# A nanobody against a Flavobacterium DUF4595 protein

The target is a DUF4595 domain-containing protein from Flavobacterium, and the sequence used here may represent a single domain. The binding site lies mostly on β-strands, with some loops contributing. It mixes hydrophobic side chains with charged ones, including several arginines.

Target sequence: MKRLSIVLGVAAIALLASCSNDEFVDTIDDSSSEIDGKLNPNAVLVKRIVATSNNGGSVTTDDYVYNGSKLSKVVSTDGRQVSYIYTGNLITERDYFNNNVLNSKELYEYNANNQLTTYKRINSSNTVTYKAVFSYNSDGTVTVNGYRGDVVSQSNMKVNRKIFFSNGKVSRMETYRTVNGSPVTEAHDFSYDTKNSPFKGILGFDKLTYHDIALNGNVNNVTSIAVSGVSAANSVSDQIQYTYNSGNYPVSANRGSVTFQYYY

Starting nanobody (VHH): EVQLLESGGGLVQPGGSLRLSCAASGRFLDDFYTAWFRQAPGKERELVSEIDPYDDIYYADSVKGRFTISRDNSKNTLYLQMNSLKPEDTAVYYCNARESIAGLIVNYWGQGTLVTVSS

In silico complex, binder last:
């Protein structure tokens, strides 16, 4: 259970509900990572997220370590660590460690407008195993061409997506597949609250909002995820319930059988 | 939600081989971190092998060189080929699919399939 341990557990929700504190909220008037093009020293930054699975006692704690608004690393109680490397105000690399051993890297490249253009995944042998190329369309959508395995020729396996936006947030992601010789479009549709994401104040996260399905850079919280197009019988919807502090940041979330607790 | 259905467990002699299958429905597995876990009696569930959305593969040291994970995206099925089986491989094997959206990590589990390695 070292790298991907998610152990099911019961968290003491009453203790976490008592952790709501008005004092953290009233002192911060702008939570953006930048104000007028400069780093925001008053950004609200999540310090810890505890995930408790309701099916058998798993608890994972992620500690977020910062240098100003720059996220330096995330350290998990299951032995995982992710280190973040910046070039200026942009995240250009993430390094994944397990028990202090480097397992993989992610590289990010941007155009002159600070838009993500290239993502690469690098294994422990320093071999690129995945590459995605991002194209910004005139209608405001983003086309993603993903290549697995053979990154030199980029011919081995292709994963194509289109990303749609509403109010600056990812509203829909389409993945184009071939299943049993027939084209299939899988769609994820996202809804949001009007509250603050715990990641909103992290410098550079907004530039990675659509890098993959993970959606870490949105300024609001995802409240529903609808998956369709697999088949009519296989369409699913996921609802996420939040509680908030007086600054409109989450203090708890429920998704499926997992409860999340946030500390700022 | 994704549903996961394991098959292929059974009784096998030491040195033997088994192939586990996990058929998925409802979602495509290649969008998940997909894995095999096992739980021996009286022990905690442990990760055996994982293949992620980027085709990076992990093996636990105890199975490296003997077990092979693979995924057939056209059949939406995860496999574990287990060779050179040992008595310490005796466990219930679980298929797992893990998804993270906006930092919200959830796991989907199969019901498990028993593998017994005994002379």
């Amino acid at each position: 259970m070292k790298r991907l341990s998610i152990v099911l557990g019961v968290a003491a929700i009453a203790l976490l509900a008592s952790c709501s504190n008005d004092e953290f909220v009233d002192t911060i008037d702008d939570s953006s990572s930048e104000i007028d093009g400069k780093l925001n020293p008053n950004a609200v930054l999540v310090k810890r997220i505890v995930a408790t699975s309701n099916n058998g006692g798993s608890v994972t704690t992620d500690d977020y370590v910062y240098n100003g608004s720059k996220l330096s690393k995330v350290v998990s109680t299951d032995g995982r660590q992710v280190s973040y490397i910046y070039t200026g105000n942009l995240i250009t690399e993430r390094d994944y460690f397990n028990n202090n051993v480097l397992n993989s890297k992610e590289l990010y490249e941007y155009n002159a407008n600070n838009q993500l253009t290239t993502y690469k995944r690098i294994n422990s042998s320093n071999t690129v195993t995945y590459k995605a190329v991002f194209s910004y369309n005139s209608d405001g959508t983003v086309t993603v061409n993903g290549y697995r395995g053979d990154v030199v020729s980029q011919s081995n396996m292709k994963v194509n997506r289109k990303i749609f936006f509403s109010n600056g947030k990812v509203s829909r992601m389409e993945t184009y597949r071939t299943v049993n010789g027939s084209p299939v479009t899988e769609a994820h549709d996202f809804s949001y609250d009007t509250k603050n994401s715990p990641f909103k104040g992290i410098l550079g996260f907004d530039k990675l909002t659509y890098h993959d399905i993970a959606l870490n850079g949105n300024v609001n919280n995802v409240t529903s995820i609808a998956v369709s197009g697999v088949s009519a019988a296989n369409s699913v919807s996921d609802q996420i319930q939040y509680t908030y502090n007086s600054g409109n940041y989450p203090v708890s979330a429920n998704r499926g059988s997992v409860t999340f607790q946030y500390y700022y | 939600e994704v549903q996961l259905l394991e098959s292929g467990g059974g009784l096998v002699q030491p040195g033997g081989s088994l192939r586990l299958s996990c058929a998925a429905s409802g979602r495509f597995l290649d969008d998940f971190y997909t894995a095999w876990f096992r739980q021996a009696p009286g022990k905690e569930r442990e990760l055996v092998s994982e293949i992620d959305p980027y085709d990076d593969i992990y093996y636990a040291d105890s199975v490296k060189g003997r077990f092979t994970i693979s995924r057939d995206n056209s059949k939406n099925t995860l496999y574990l080929q287990m060779n050179s089986l040992k008595p310490e491989d005796t466990a219930v094997y679980y298929c797992n699919a893990r998804e993270s959206i906006a930092g919200l990590i959830v796991n989907y589990w199969g019901q498990g399939t028993l593998v017994t390695v005994s002379s």

Residues are numbered sequentially along each chain, without an antibody numbering scheme. All structures and outcomes here come from prediction, and none is a laboratory measurement.

In the starting model, CDR1 lies by target R177, CDR2 by R121 and R148, and CDR3 between A214 and F260. Each mutant carries two nanobody mutations and is compared with the parent, the best design up to that point.

## G26S/L104N

G26S/L104N is predicted to be neutral, and the parent is retained. In CDR3, L104 rests against target I240, R255 and F260, with a backbone hydrogen bond to R255. Asparagine keeps only the F260 contact, but reaches Y262 and hydrogen-bonds to it. In CDR1, where glycine only grazes the target, S26 makes a backbone hydrogen bond to N234. The new polar bonds may offset the lost hydrophobic contact.

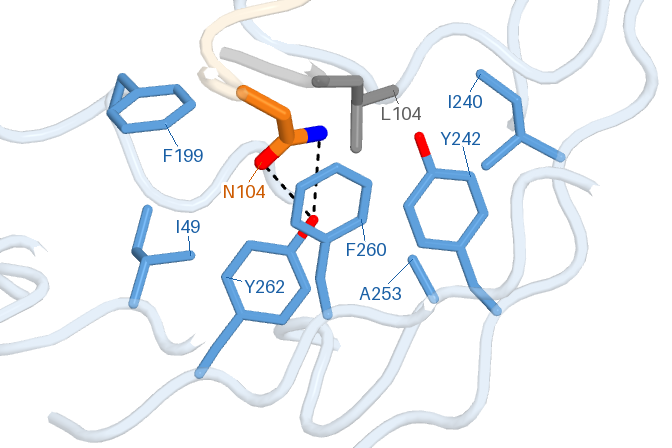
L104N beside target I240, F260 and Y262, with the old side chain in gray, the new one in orange and target residues in blue. Here and below, any dashes link polar atoms that lie close in one sampled model; the text goes by what most predictions agree on, which may be fewer bonds.

## E50L/A102Y

E50L/A102Y comes out behind in the prediction. A102 of CDR3 sits against target V222 and forms a main-chain hydrogen bond with A214. Tyrosine extends to I225 and R255 but forfeits that bond. Position 50 in CDR2 goes from no stable contact to a faint one with target R80 and N98. The nanobody moves, and its P53 loses a backbone hydrogen bond to target R148. Extra side-chain contact seems a poor exchange for these backbone bonds.

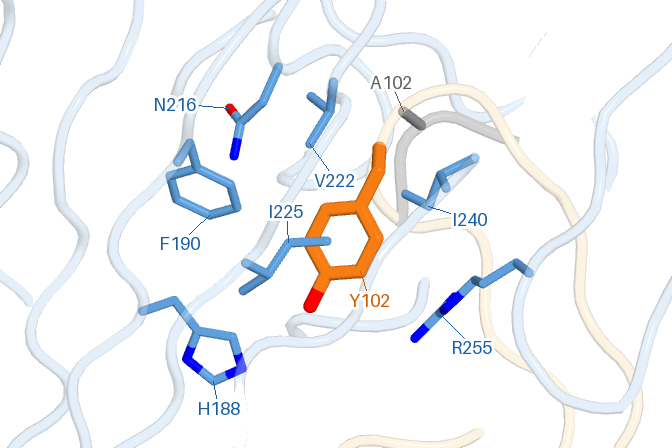
A102Y among target V222, I225 and R255.

## D30E/Y54D

D30E/Y54D is computed to be unfavorable. In CDR1, glutamate preserves the salt bridge from position 30 to target R177. In CDR2, Y54 lies against target R121 and Y130, whereas aspartate leaves Y130 and forms salt bridges with R121 and K158. The nanobody shifts, separating its P53 from R148 and its L104 from R255. Although the charges are complementary, they may not replace a ring that can stack on this surface.

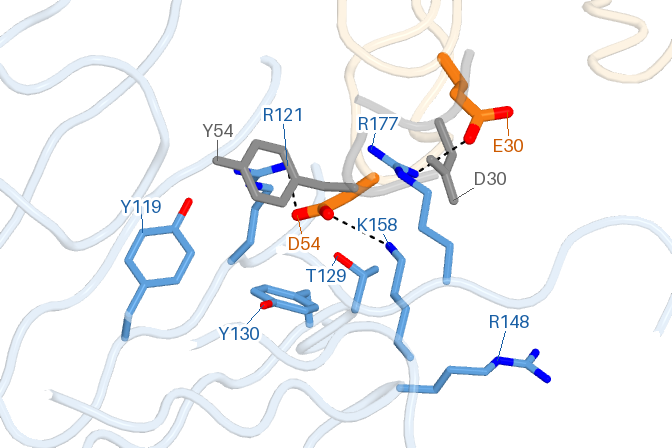
Y54D and D30E, shown with target R121, Y130, K158 and R177.

## D31A/I57G

D31A/I57G is predicted to boost binding and becomes the parent. D31 of CDR1 forms a salt bridge with target R177, but also sits near the negative charge of E186. Alanine gives up both the attraction and the repulsion, while neighboring D30 remains available to pair with R177. Relief of the repulsion is a plausible cause of the gain. However, the nanobody also resettles, and I57G, which has no stable target contact before or after, could act through the flexibility of CDR2.

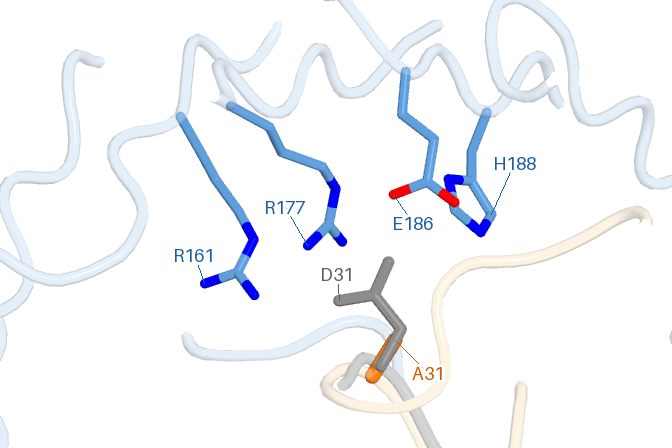
D31A near target R177 and E186.

## S100I/A102E

With S100I/A102E, the prediction is for diminished binding. These CDR3 residues find new partners as the nanobody moves. I100 meets I6 and V7 near the target's N-terminus, while E102 abandons A214 and V222 to touch F199 and hydrogen-bond to Y64. The nanobody's I101 and L104 both lose contact with target R255, and its R27 and E99 end up near like charges. The larger side chains appear to unseat the loop.

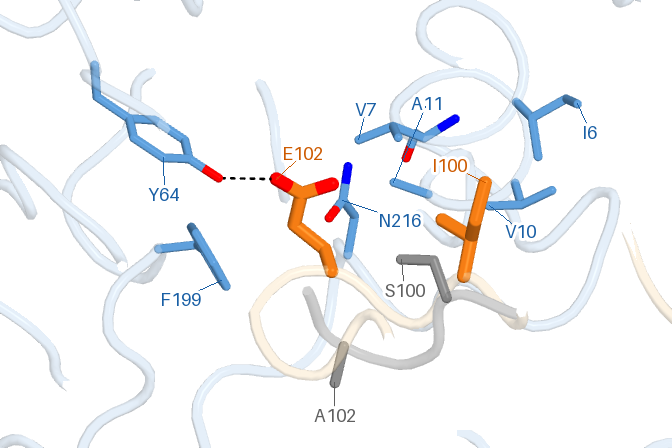
S100I and A102E with target I6, V7, Y64 and F199.

## Y33L/Y54H

Y33L/Y54H is predicted to be neutral and is not carried forward. Histidine at position 54 keeps the contacts with target R121 and Y130, though not the one the parent makes with Y119, suggesting that a smaller ring can serve here. In CDR1, Y33 only brushes R121, and leucine instead meets target V7. Elsewhere, nanobody R98 gains a salt bridge to target D78, while nanobody E99 approaches the like charge of D238.

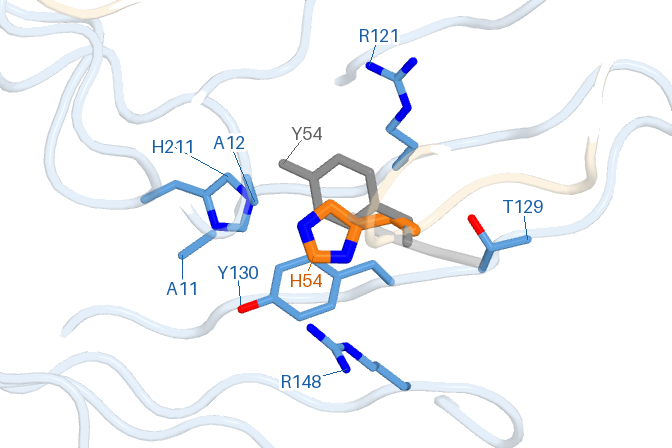
Y54H beside target R121 and Y130.

## R27N/Y54W

R27N/Y54W is predicted to be deleterious. R27 of CDR1 hydrogen-bonds to target H188 and leans on V227, whereas the shorter asparagine finds no stable partner. Tryptophan at position 54 keeps R121 and Y130, and trades Y119 for R148 and H211. The nanobody repositions, gaining contacts around target Y96 and N98 but pulling its F28 away from R177, V179 and V184. The loosening of CDR1 probably matters, and either mutation could cause it.

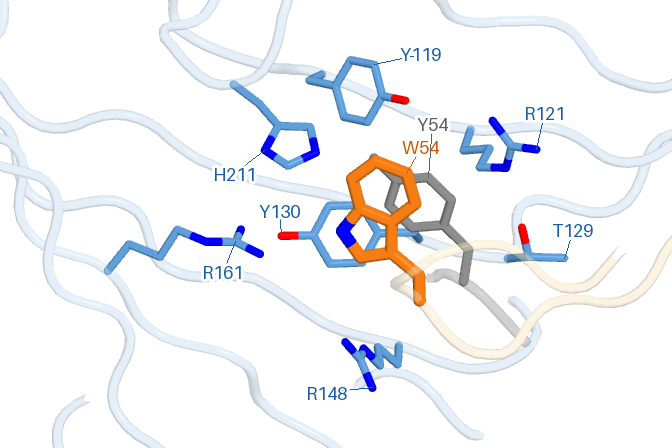
Y54W among target R121, Y130, R148 and H211.

## Y33P/L104A

Y33P/L104A comes out far behind in the prediction. Of the leucine's partners, alanine retains only target F260. The nanobody shifts, and the loss spreads along CDR3, with I101 leaving target I213 and V106 leaving R255. Unlike asparagine, alanine offers no side-chain hydrogen bond in compensation. P33 touches target S5, but proline also restricts the backbone and removes an amide hydrogen, so it may share responsibility.

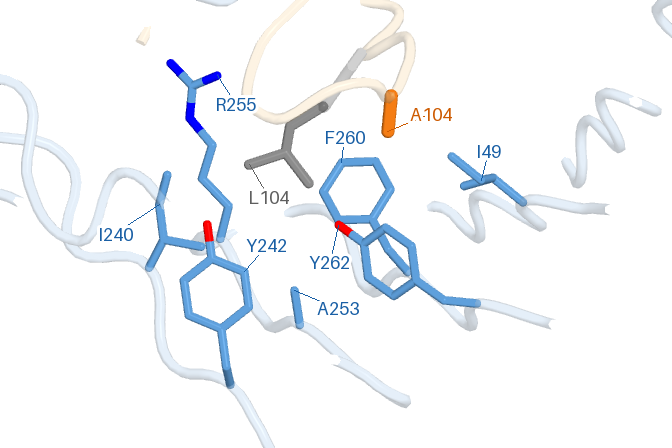
L104A beside target I240, R255 and F260.

## Y33W/L104I

Y33W/L104I is computed to be strongly unfavorable. Tryptophan, like tyrosine, only skims target R121. Isoleucine keeps the leucine's side-chain partners but loses the backbone hydrogen bond to R255, and nanobody I101 parts from target I213 and R255. Branching next to the backbone may distort CDR3. Still, the neutral L104N mutant also lacks that bond, so the contacts do not fully explain so large a drop, and W33 may contribute.

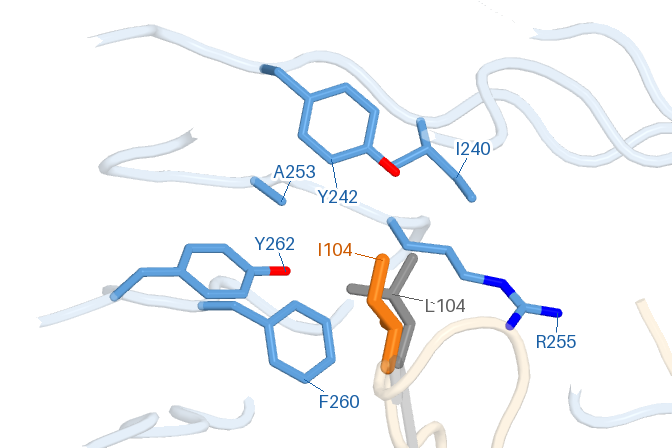
L104I with target I240, R255 and F260.

## R27K/I101V

R27K/I101V is predicted to diminish binding. Lysine preserves the charge at position 27, yet loses target H188 and V227 and lies near the positive R255 as the nanobody moves. Charge alone apparently does not reproduce what arginine does here. In CDR3, the smaller valine keeps target I225 and R255 but exchanges I213 for L215, perhaps fitting this hydrophobic patch less well.

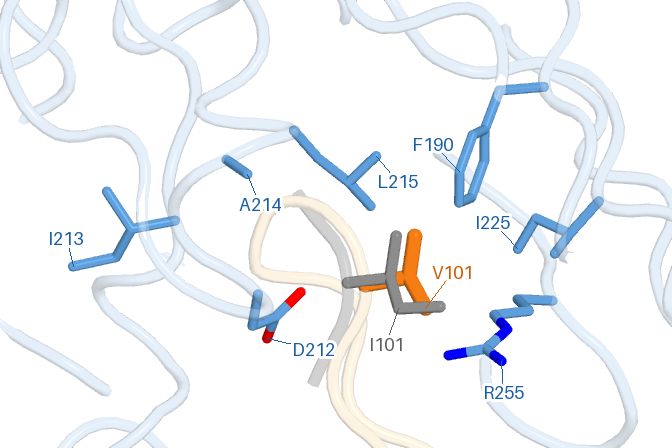
I101V among target I213, L215, I225 and R255.

## F28W/I105R

The prediction places F28W/I105R behind the parent. F28 of CDR1 nestles among target R177, V179, V184, E186 and V230, and the bulkier tryptophan loses V184 and E186. In CDR3, I105 makes only glancing contacts. Arginine there forms salt bridges with target D62 and D78 but comes close to R80. The nanobody shifts, and a poorer aromatic fit or the new repulsion could outweigh the added ion pairs.

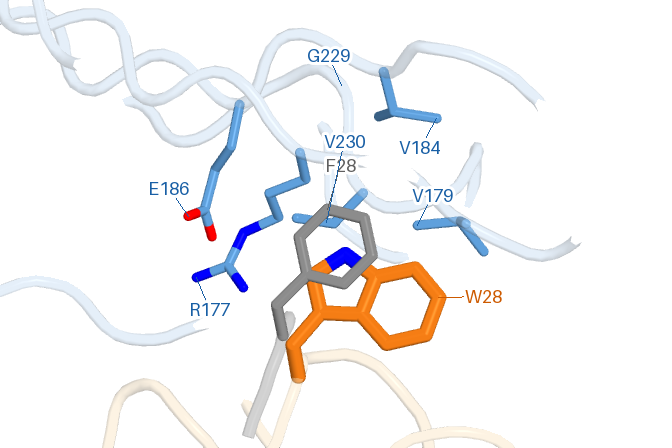
F28W beside target R177, V179, V184, E186 and V230.

## E99Y/A102S

E99Y/A102S is predicted to be strongly deleterious. E99 of CDR3 forms a salt bridge with target R255. Tyrosine still touches that arginine and hydrogen-bonds to H188, but cannot balance its charge. S102 keeps the main-chain bond to target A214 while losing V222, and nanobody I101 slips off R255 as the complex rearranges. The missing salt bridge is a likely cost, although its effect cannot be separated from that of the serine.

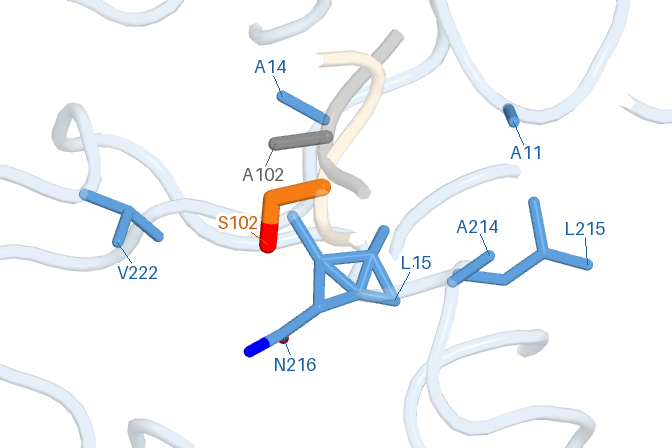
A102S near target A214 and V222.

## R27M/V106E

R27M/V106E is computed to be unfavorable. V106 of CDR3 lies against target R255 and V258, and glutamate gives up V258 while adding a salt bridge to R255. M27 loses target H188 and V227 and merely grazes N234. The nanobody adopts a different binding orientation altogether, so the new salt bridge is not a simple addition to the parent's interface. As with asparagine and lysine, the loss of the R27 contacts may be part of the cause.

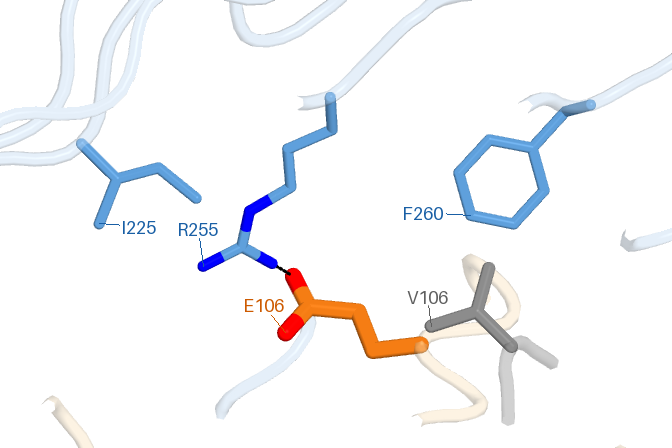
V106E with target I225, R255 and F260, the old nanobody superimposed on the new binding orientation.

## Y58K/I105T

Y58K/I105T is predicted to be beneficial and becomes the parent. Y58 of CDR2 has no stable partner, whereas lysine reaches target N103. T105 remains in light contact with target V258 and F260 and no longer brushes R80. A small, uncharged polar residue may suit this position, where isoleucine has little to bury itself against. Hydrogen bonds also appear from nanobody Y33 to target R121 and from nanobody D56 to target N123. Neither mutation is tested alone, so the credit belongs to the pair.

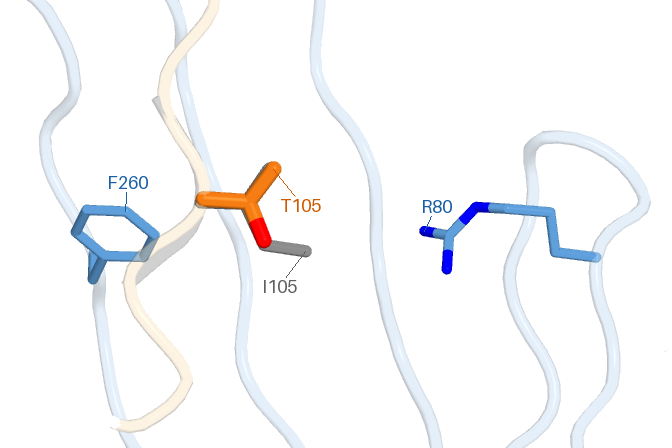
I105T near target R80 and F260.

## The resulting design

The best design is D31A/I57G/Y58K/I105T. It comes out far ahead of the starting nanobody in the prediction, and its interface is modelled with confidence.

Final sequence: EVQLLESGGGLVQPGGSLRLSCAASGRFLDAFYTAWFRQAPGKERELVSEIDPYDDGKYADSVKGRFTISRDNSKNTLYLQMNSLKPEDTAVYYCNARESIAGLTVNYWGQGTLVTVSS

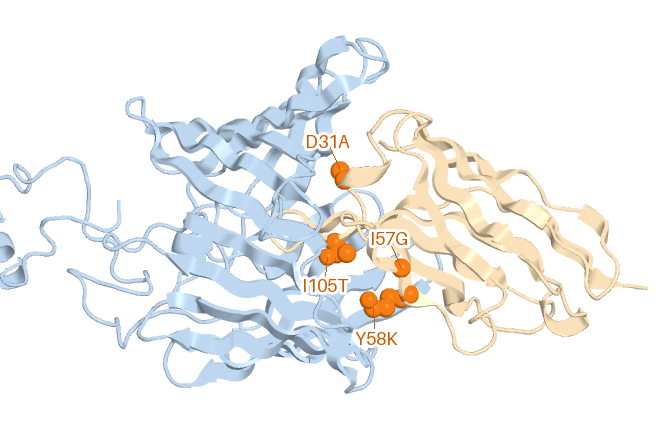
The whole final complex, with the target in pale blue, the nanobody in pale orange and side chains that differ from the start as orange spheres.

## What the target asks of a binder

Because the mutations come in pairs, preferences at single positions are inferences. In CDR3, the predictions favor an acid at position 99 to pair with target R255, isoleucine at 101 against I213 and I225, and alanine at 102, small and nonpolar beside V222 with its backbone bonded to A214. Leucine suits position 104 against I240 and F260, although asparagine appears tolerable.

In CDR1, they favor arginine at 27 by target V227, phenylalanine at 28 against V179 and V230, and an acid at 30 facing R177. In CDR2, acids at 52 and 55 complement target R121 and R148, and a modest ring at 54, tyrosine or histidine, lies against R121 and Y130.

The predicted gains come at the margins of this interface, from alanine at 31 with glycine at 57, and lysine at 58 with threonine at 105. The predictions argue against an acid beside target E186, tryptophan at 28, 33 or 54, proline at 33, and changes that pull CDR3 from its seat. New salt bridges do not rescue the mutants that lose established contacts and shift out of place.